The target was a response regulator from Fundidesulfovibrio, possibly a single domain of it.

Target sequence: MNILIVENDIVTGCQLAEILRSRGHEAVMVEELYCLEEIKARGSVDMVITDIFLNDVSGLQIVLDVKEFDPGIKVVAMSGGGPALVFDYLDYAREFGADAVVRKPLDEAGIAKLLEQFPCVDARDVSLVPRTPVGHS

Starting minibinder: MIRERLEKAQEEFDRYYERALRIVPEDDEDMRLFLRNMKRAFAYLAQKLLEHPDEGADRYMRLIALLVRVMREVFEFIREEAEEEERRQ

Predicted starting complex, target first:
């Protein structure tokens, strides 16, 4: 998959990208203000993983914009905890369009569990896309 | 109309937001970040609604109403926690 990561903590974002790449995905970090521009420029984004708690915008804004642009792009909202534990972010993040909500930190096991929720990006194309390691791409 | 509905929603959101800020401890960084995130999301939806009043207006208003409800629930939680803290003292 082609995955964009919106995360202000460069170390966290790079670690997430490295884990995703080790599993055969294409993953890059994008600045919170340029997520939609990057999607348009690449033309082939399958998933956006965004932190809800960003510095300059709300991650809910990113969820809304990405799903309005292309409902076929999967959007994953990340939460670091805190008040999120009191309130079900999945309920209202999903109203903004999120396909999943996950808690930080994400290690390799957590990422594997997340990816199991999206076994294929587009069911119409599953039979045409070989089930090979994404290292070819 | 849409502006009147938005103004009412803004007043209600701000009422709970400001009341919550008066109660939340200054060193509760996580709750303050959460409140700020909600306010930014509200402001963004309000901007979308005003810029695109015919396209998706019903959806933006539904999301605005959701944020007002969530802000009320967050305030009620913060208030209850503060009252319990006082009773223990």
């Amino acid at each position: 998959m082609n995955i964009l990561i919106v995360e202000n903590d460069i170390v966290t974002g790079c670690q997430l990208a490295e884990i995703l790449r080790s599993r055969g995905h294409e993953a890059v970090m994008v600045e919170e203000l340029y997520c939609l521009e990057e999607i348009k420029a690449r033309g082939s984004v399958d998933m956006v993983i965004t932190d809800i708690f960003l510095n300059d915008v709300s991650g809910l804004q990113i969820v809304l914009d990405v799903k309005e642009f292309d409902p076929g792009i999967k959007v994953v909202a990340m939460s670091g905890g805190g008040p999120a534990l009191v309130f079900d972010y999945l309920d209202y993040a999903r109203e903004f369009g999120a396909d999943a909500v996950v808690r930080k930190p994400l290690d390799e096991a957590g990422i594997a569990k997340l990816l199991e929720q999206f076994p294929c990006v587009d069911a119409r194309d599953v039979s045409l896309v070989p089930r090979t390691p994404v290292g070819h791409s | 109309m849409i502006r009147e509905r938005l103004e009412k929603a803004q007043e209600e959101f701000d009422r709970y937001y400001e009341r919550a800020l008066r109660i939340v401890p200054e060193d509760d960084e996580d709750m303050r970040l959460f409140l700020r995130n909600m306010k930014r999301a509200f402001a963004y939806l309000a901007q979308k609604l005003l810029e695109h009043p015919d396209e998706g207006a019903d959806r933006y208003m539904r999301l605005i109403a959701l944020l007002v409800r969530v802000m009320r629930e967050v305030f009620e939680f913060i208030r209850e926690e503060a009252e319990e803290e006082e009773r223990r003292q």

All structures and binding effects here were computed, and only experiments could confirm them.

The first variant, F75R, replaced a phenylalanine in the binder's third helix that had no lasting contact with the target. Predicted binding was essentially unchanged, so the starting design remained the reference. The arginine did not engage the target either, which probably explains the tolerance.

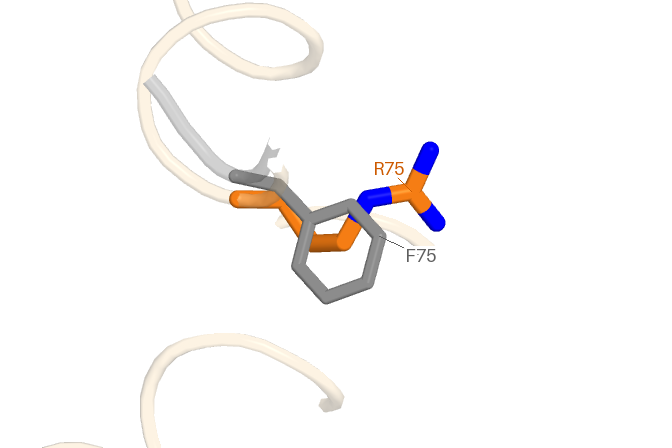
F75R is shown with the old side chain gray and the new one orange; target residues, blue in close-ups, are too distant to appear. In every panel, a dashed line is a polar contact in that particular model; some don't hold up in repeat predictions, and the text doesn't count them.

Next came F34L, L45K, R59Y and L67M together. In the binder's second helix, Phe34 had rested against the target's Phe53 and Tyr89. The other three all touched the target's Phe96, and Arg59 also paired with its Glu68. This variant was predicted to bind far more weakly. No reliable bound arrangement emerged, so the loss could not be traced to any one mutation.

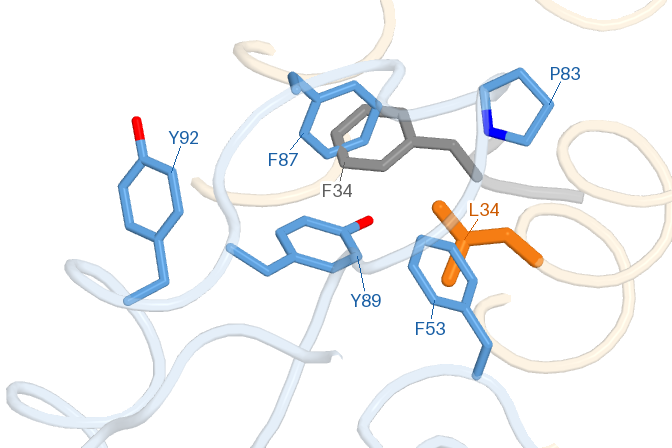
F34L is shown with target Phe53, Pro83, Phe87, Tyr89 and Tyr92.

L67V shortened a third-helix leucine that lay against the target's Phe96. Predicted binding was weaker. Valine still reached Phe96 and added the target's Tyr92, but binder Asn37 exchanged its hydrogen bonds to target Ile52 and Ser58 for one to Leu54. The branched side chain may have shifted how the helices sat.

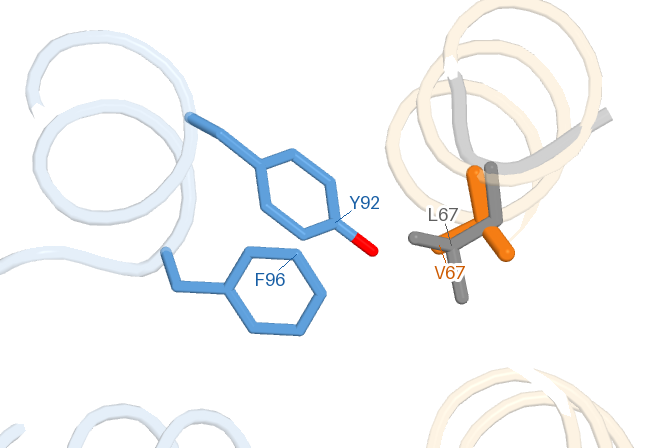
L67V is shown with target Tyr92 and Phe96.

Another variant combined L33N, F34H, Y44M and L66I. Binder Leu33 and Phe34 had shared the target's Phe53, Tyr44 had hydrogen-bonded to its Asp65, and Leu66 had touched its Tyr92 and Glu95. The combination was predicted to bind more weakly. Ile66 kept its partners, but Asn33 lost contact, His34 no longer reached target Tyr89, and Met44 lacked the hydrogen bond. Any of these losses could have contributed.

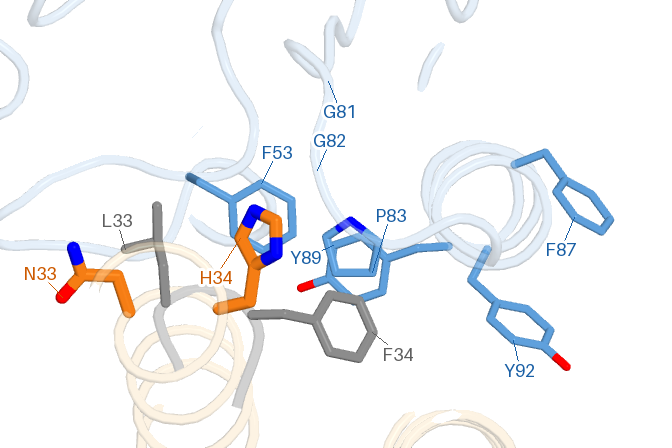
F34H and L33N are shown near target Phe53, Pro83 and Tyr89.

M38I changed a second-helix methionine with no consistent partner on the target. Predicted binding became stronger, and this variant became the reference. Ile38 settled against the target's Tyr89, which also gained a hydrogen bond from binder Asn37. The less flexible isoleucine plausibly gave that ring a firmer nonpolar surface to rest on.

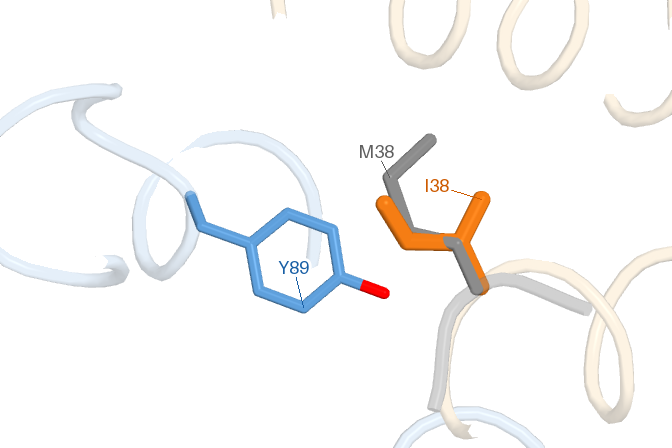
M38I is shown with target Tyr89.

On that background came F34D, N37S, R40Y and R59L. Binder Phe34 had nestled among the target's Phe53, Pro83, Phe87 and Tyr89, while Asn37, Arg40 and Arg59 each hydrogen-bonded to the target's backbone. Predicted binding was much weaker. Asp34 retained only Pro83, Ser37 only Phe53, Tyr40 merely grazed target Asn55, and Leu59 lost contact. Placing a charge among aromatic rings while removing hydrogen bonds was probably costly, though the effects could not be separated.

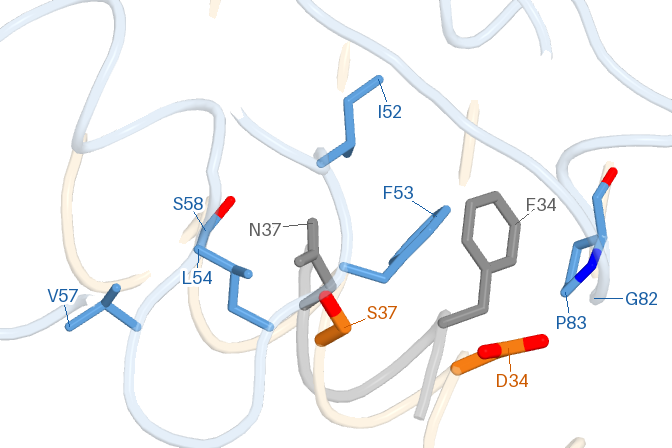
N37S and F34D are shown near target Ile52, Phe53, Ser58 and Pro83.

Y60G removed a third-helix side chain that leaned on the target's Glu68 and hydrogen-bonded to it. The variant was predicted to bind more weakly. Glycine made no contact, and binder Tyr44 and Leu45 lost their packing against target Leu64 and Phe96, respectively. Glycine's flexibility may also have loosened the helix.

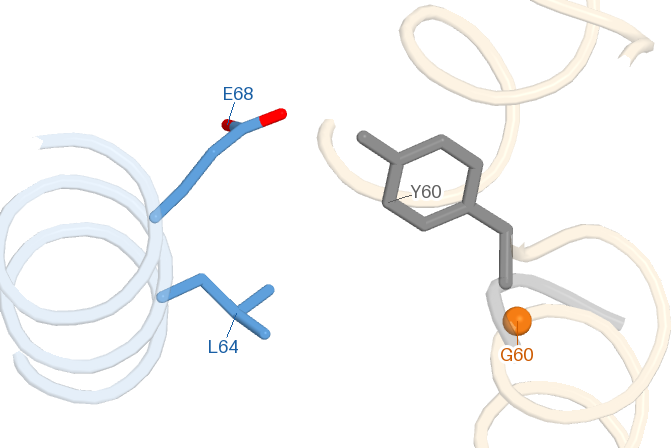
Y60G is shown with target Leu64 and Glu68.

R40L replaced a second-helix arginine that lay along the target's Asp56 and Val57 and bonded to the backbone of its Asn55. This variant was predicted to bind more tightly, so R40L joined M38I in the reference. Leucine kept the Val57 contact, while binder Arg36 took over the bond to Asn55. The gain may have come from giving valine a compact nonpolar neighbour without sacrificing that bond.

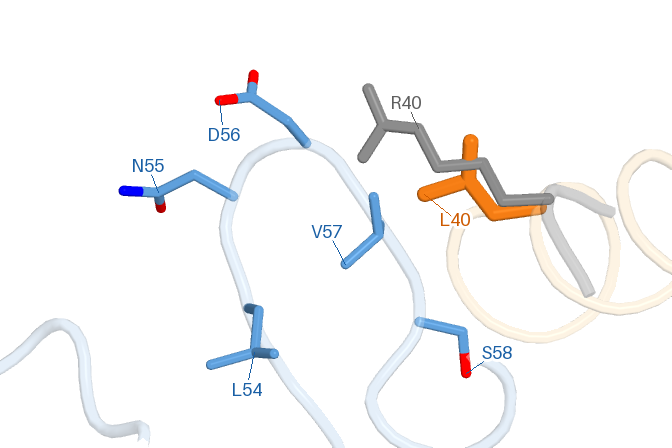
R40L is shown beside target residues Leu54 through Ser58.

L63A trimmed a third-helix leucine that touched the target's Glu95 and Phe96. Binding was predicted to be far weaker. Alanine reached only Phe96, and contacts slipped along the binder's second helix, including the bond from Asn37 to target Ile52. Leucine's bulk apparently helped seat the whole binder.

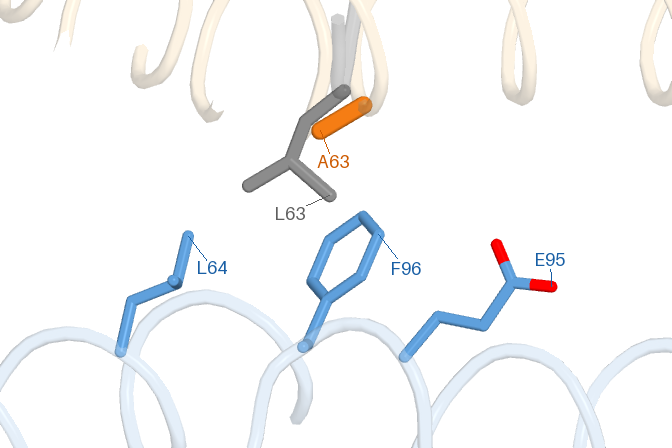
L63A is shown with target Leu64, Glu95 and Phe96.

One helical turn along, L66N altered a leucine resting on the target's Tyr92 and Glu95. Predicted binding weakened. Asparagine hydrogen-bonded to Glu95 but left Tyr92, and binder Asn37 lost its bonds to target Ile52 and Ser58. A polar bond that competes with water probably could not repay the lost packing.

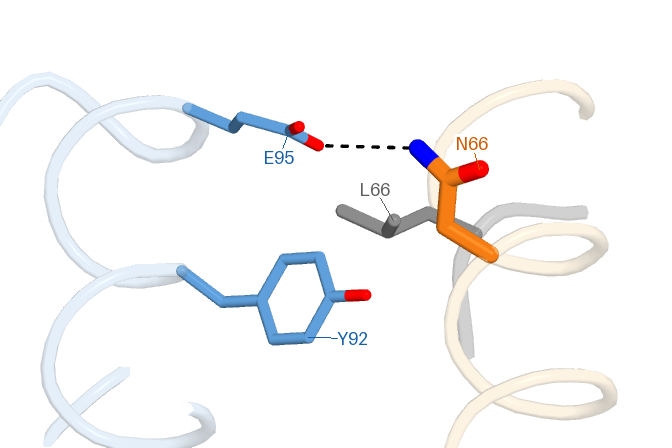
L66N is shown with target Tyr92 and Glu95.

A41T enlarged a second-helix alanine that touched the target's Leu60. The variant was predicted to bind about as tightly as the reference and was not kept. Threonine added a hydrogen bond to target Ser58 and packing against Phe96, but binder Asn37 and Leu67, respectively, stopped packing against those residues. Gains and losses may have cancelled.

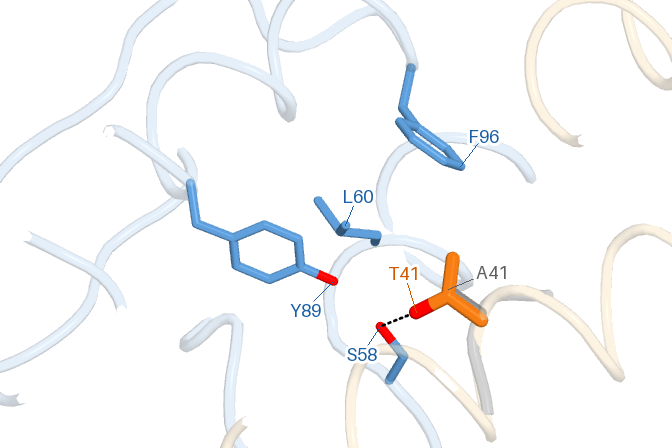
A41T is shown with target Ser58, Leu60, Tyr89 and Phe96.

F34K, L40R, L45W and V74F were then made together. Binder Phe34 had occupied the target's aromatic patch around Phe53, while Leu40, Leu45 and Val74 touched its Val57, Phe96 and Phe87, respectively. Predicted binding was far weaker. The binder could not be placed with confidence, so a buried charge at position 34, crowding by larger rings and the reversal of R40L remained only possible causes.

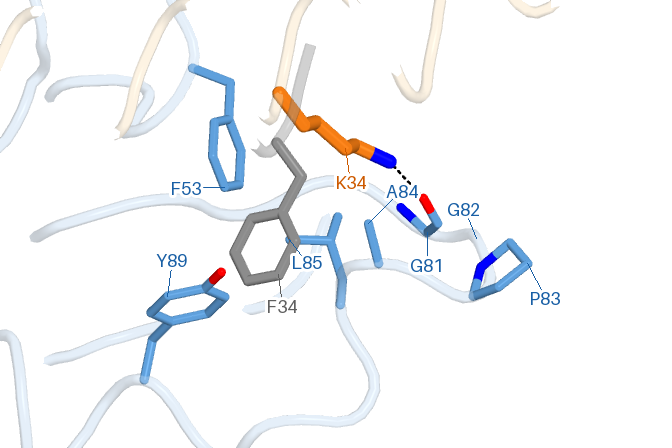
F34K is shown near target Phe53, Pro83, Ala84 and Tyr89.

The next variant carried L33E, A41T, R62Y and V70L. Binder Leu33 had touched the target's Phe53, Ala41 its Leu60, and Val70 its Tyr89 and Tyr92, while Arg62 had no regular partner. It was predicted to bind more tightly, and all four mutations entered the reference. Glu33 stayed against Phe53, and Thr41 again bonded to target Ser58. Tyr62 lay against target Glu95 and hydrogen-bonded to it, while Leu70 extended to target Phe87. The gain came even though binder Arg59 lost its salt bridge and Leu67 its contact with target Phe96. Since A41T alone had changed little, the benefit probably involved the other mutations or their combination with it.

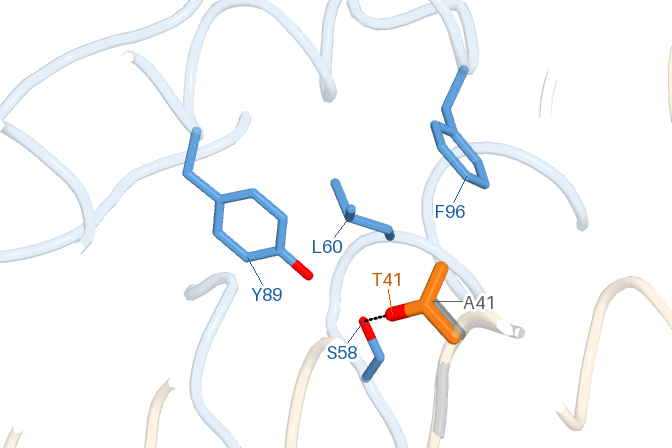
A41T is shown in this variant with target Ser58, Leu60, Tyr89 and Phe96.

K48R exchanged a second-helix lysine that formed a salt bridge with the target's Glu68. Predicted binding held level, and the reference kept lysine. Arginine bridged to both Glu68 and target Asp65, but an extra ion pair may have added little where water could compete.

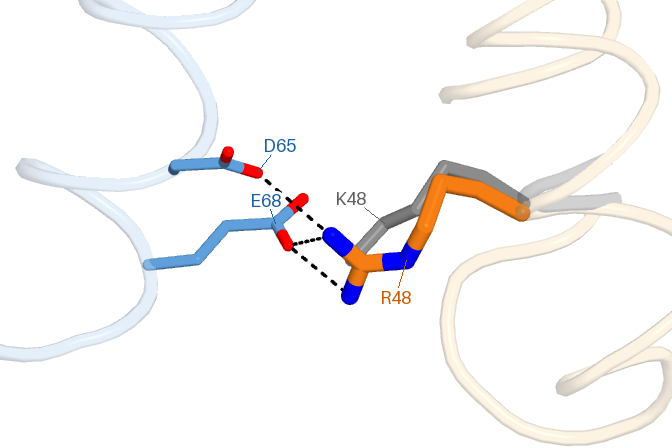
K48R is shown with target Asp65 and Glu68.

M31T, I38V, L40F and E73S followed as a group. The original binder residues had touched the target's Pro83, Tyr89, Val57 and, faintly, Phe87, in that order. The variant was predicted to bind more weakly. Thr31 and Ser73 made no lasting contact, while Val38 still met Tyr89. Phe40 spread onto target Asp56, and binder Arg36 lost its bond to target Asn55. Crowding by the ring or thinner packing elsewhere might have been responsible.

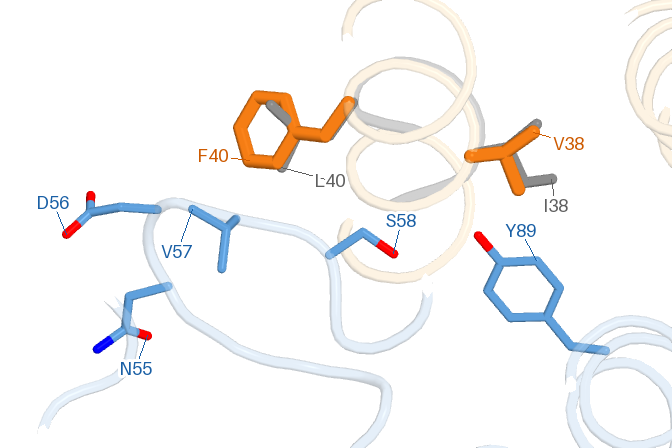
L40F and I38V are shown with target Asn55 through Ser58 and Tyr89.

E73R reversed the charge of a third-helix residue that only brushed the target's Phe87. Predicted binding stayed about the same, and the reference stood. Arginine lay against Phe87 and hydrogen-bonded to target Tyr92; the contacts did not explain why no gain followed.

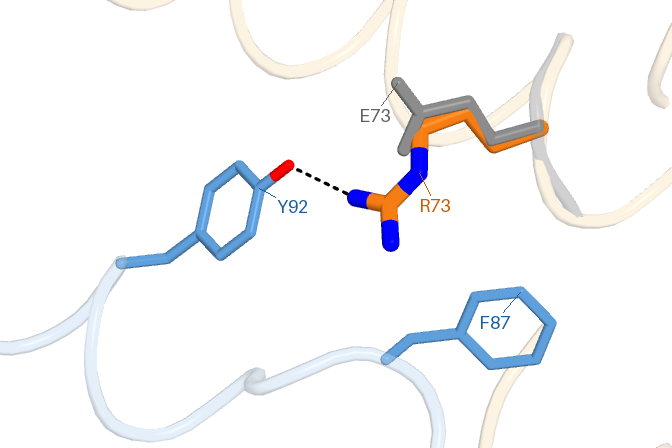
E73R is shown with target Phe87 and Tyr92.

E29A removed a second-helix glutamate that had no stable contact with the target. There was no clear change in predicted binding, and the mutation was not kept. Alanine made no contact either, suggesting that this position lay outside the interface.

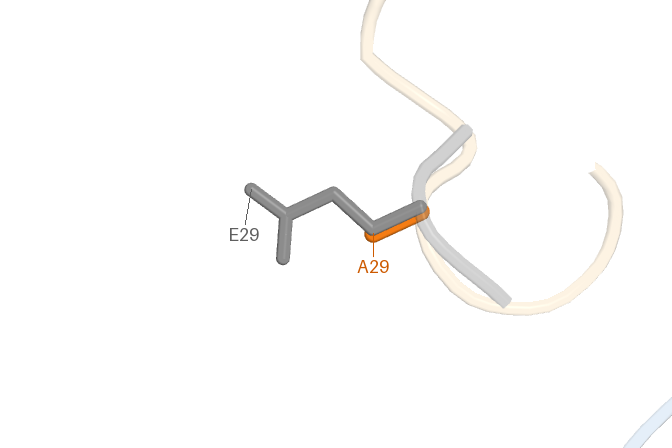
E29A is shown with no target residue near enough to draw.

The best design therefore carried L33E, M38I, R40L, A41T, R62Y and V70L. It was predicted to bind far more tightly than the starting design, with a confidently modelled interface.

Final sequence: MIRERLEKAQEEFDRYYERALRIVPEDDEDMREFLRNIKLTFAYLAQKLLEHPDEGADRYMYLIALLVRLMREVFEFIREEAEEEERRQ

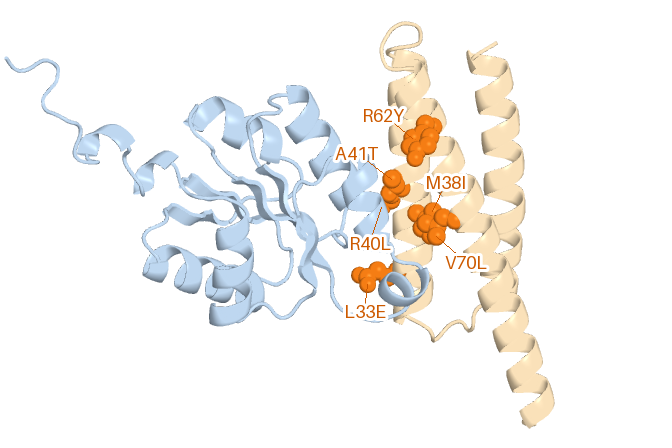
The final complex is shown with the target pale blue, the binder pale orange and the side chains that differ from the start as orange spheres.

Taken together, the predictions favored a binder whose second and third helices covered the target's aromatic residues with well-fitted nonpolar side chains. Single mutations made the clearest case for binder Ile38 against target Tyr89, Leu63 against Phe96 and Leu66 against Tyr92, along with Leu40 against the target's loop residue Val57. Binder Phe34 in the aromatic patch, Leu70 beside it and Tyr62 on target Glu95 were supported only by grouped mutations.

Among polar contacts, the favored designs kept binder Asn37 bonded to target Ile52, Ser58 and Tyr89, Tyr44 to Asp65 and Tyr60 to Glu68, with an arginine reaching the target's Asn55 backbone. The predictions disfavored shrinking binder positions 60, 63 or 67 and making position 66 polar. Every combination that replaced Phe34 was also predicted to bind more weakly, while extra polar contacts at binder positions 41, 48 or 73 brought no clear benefit on their own.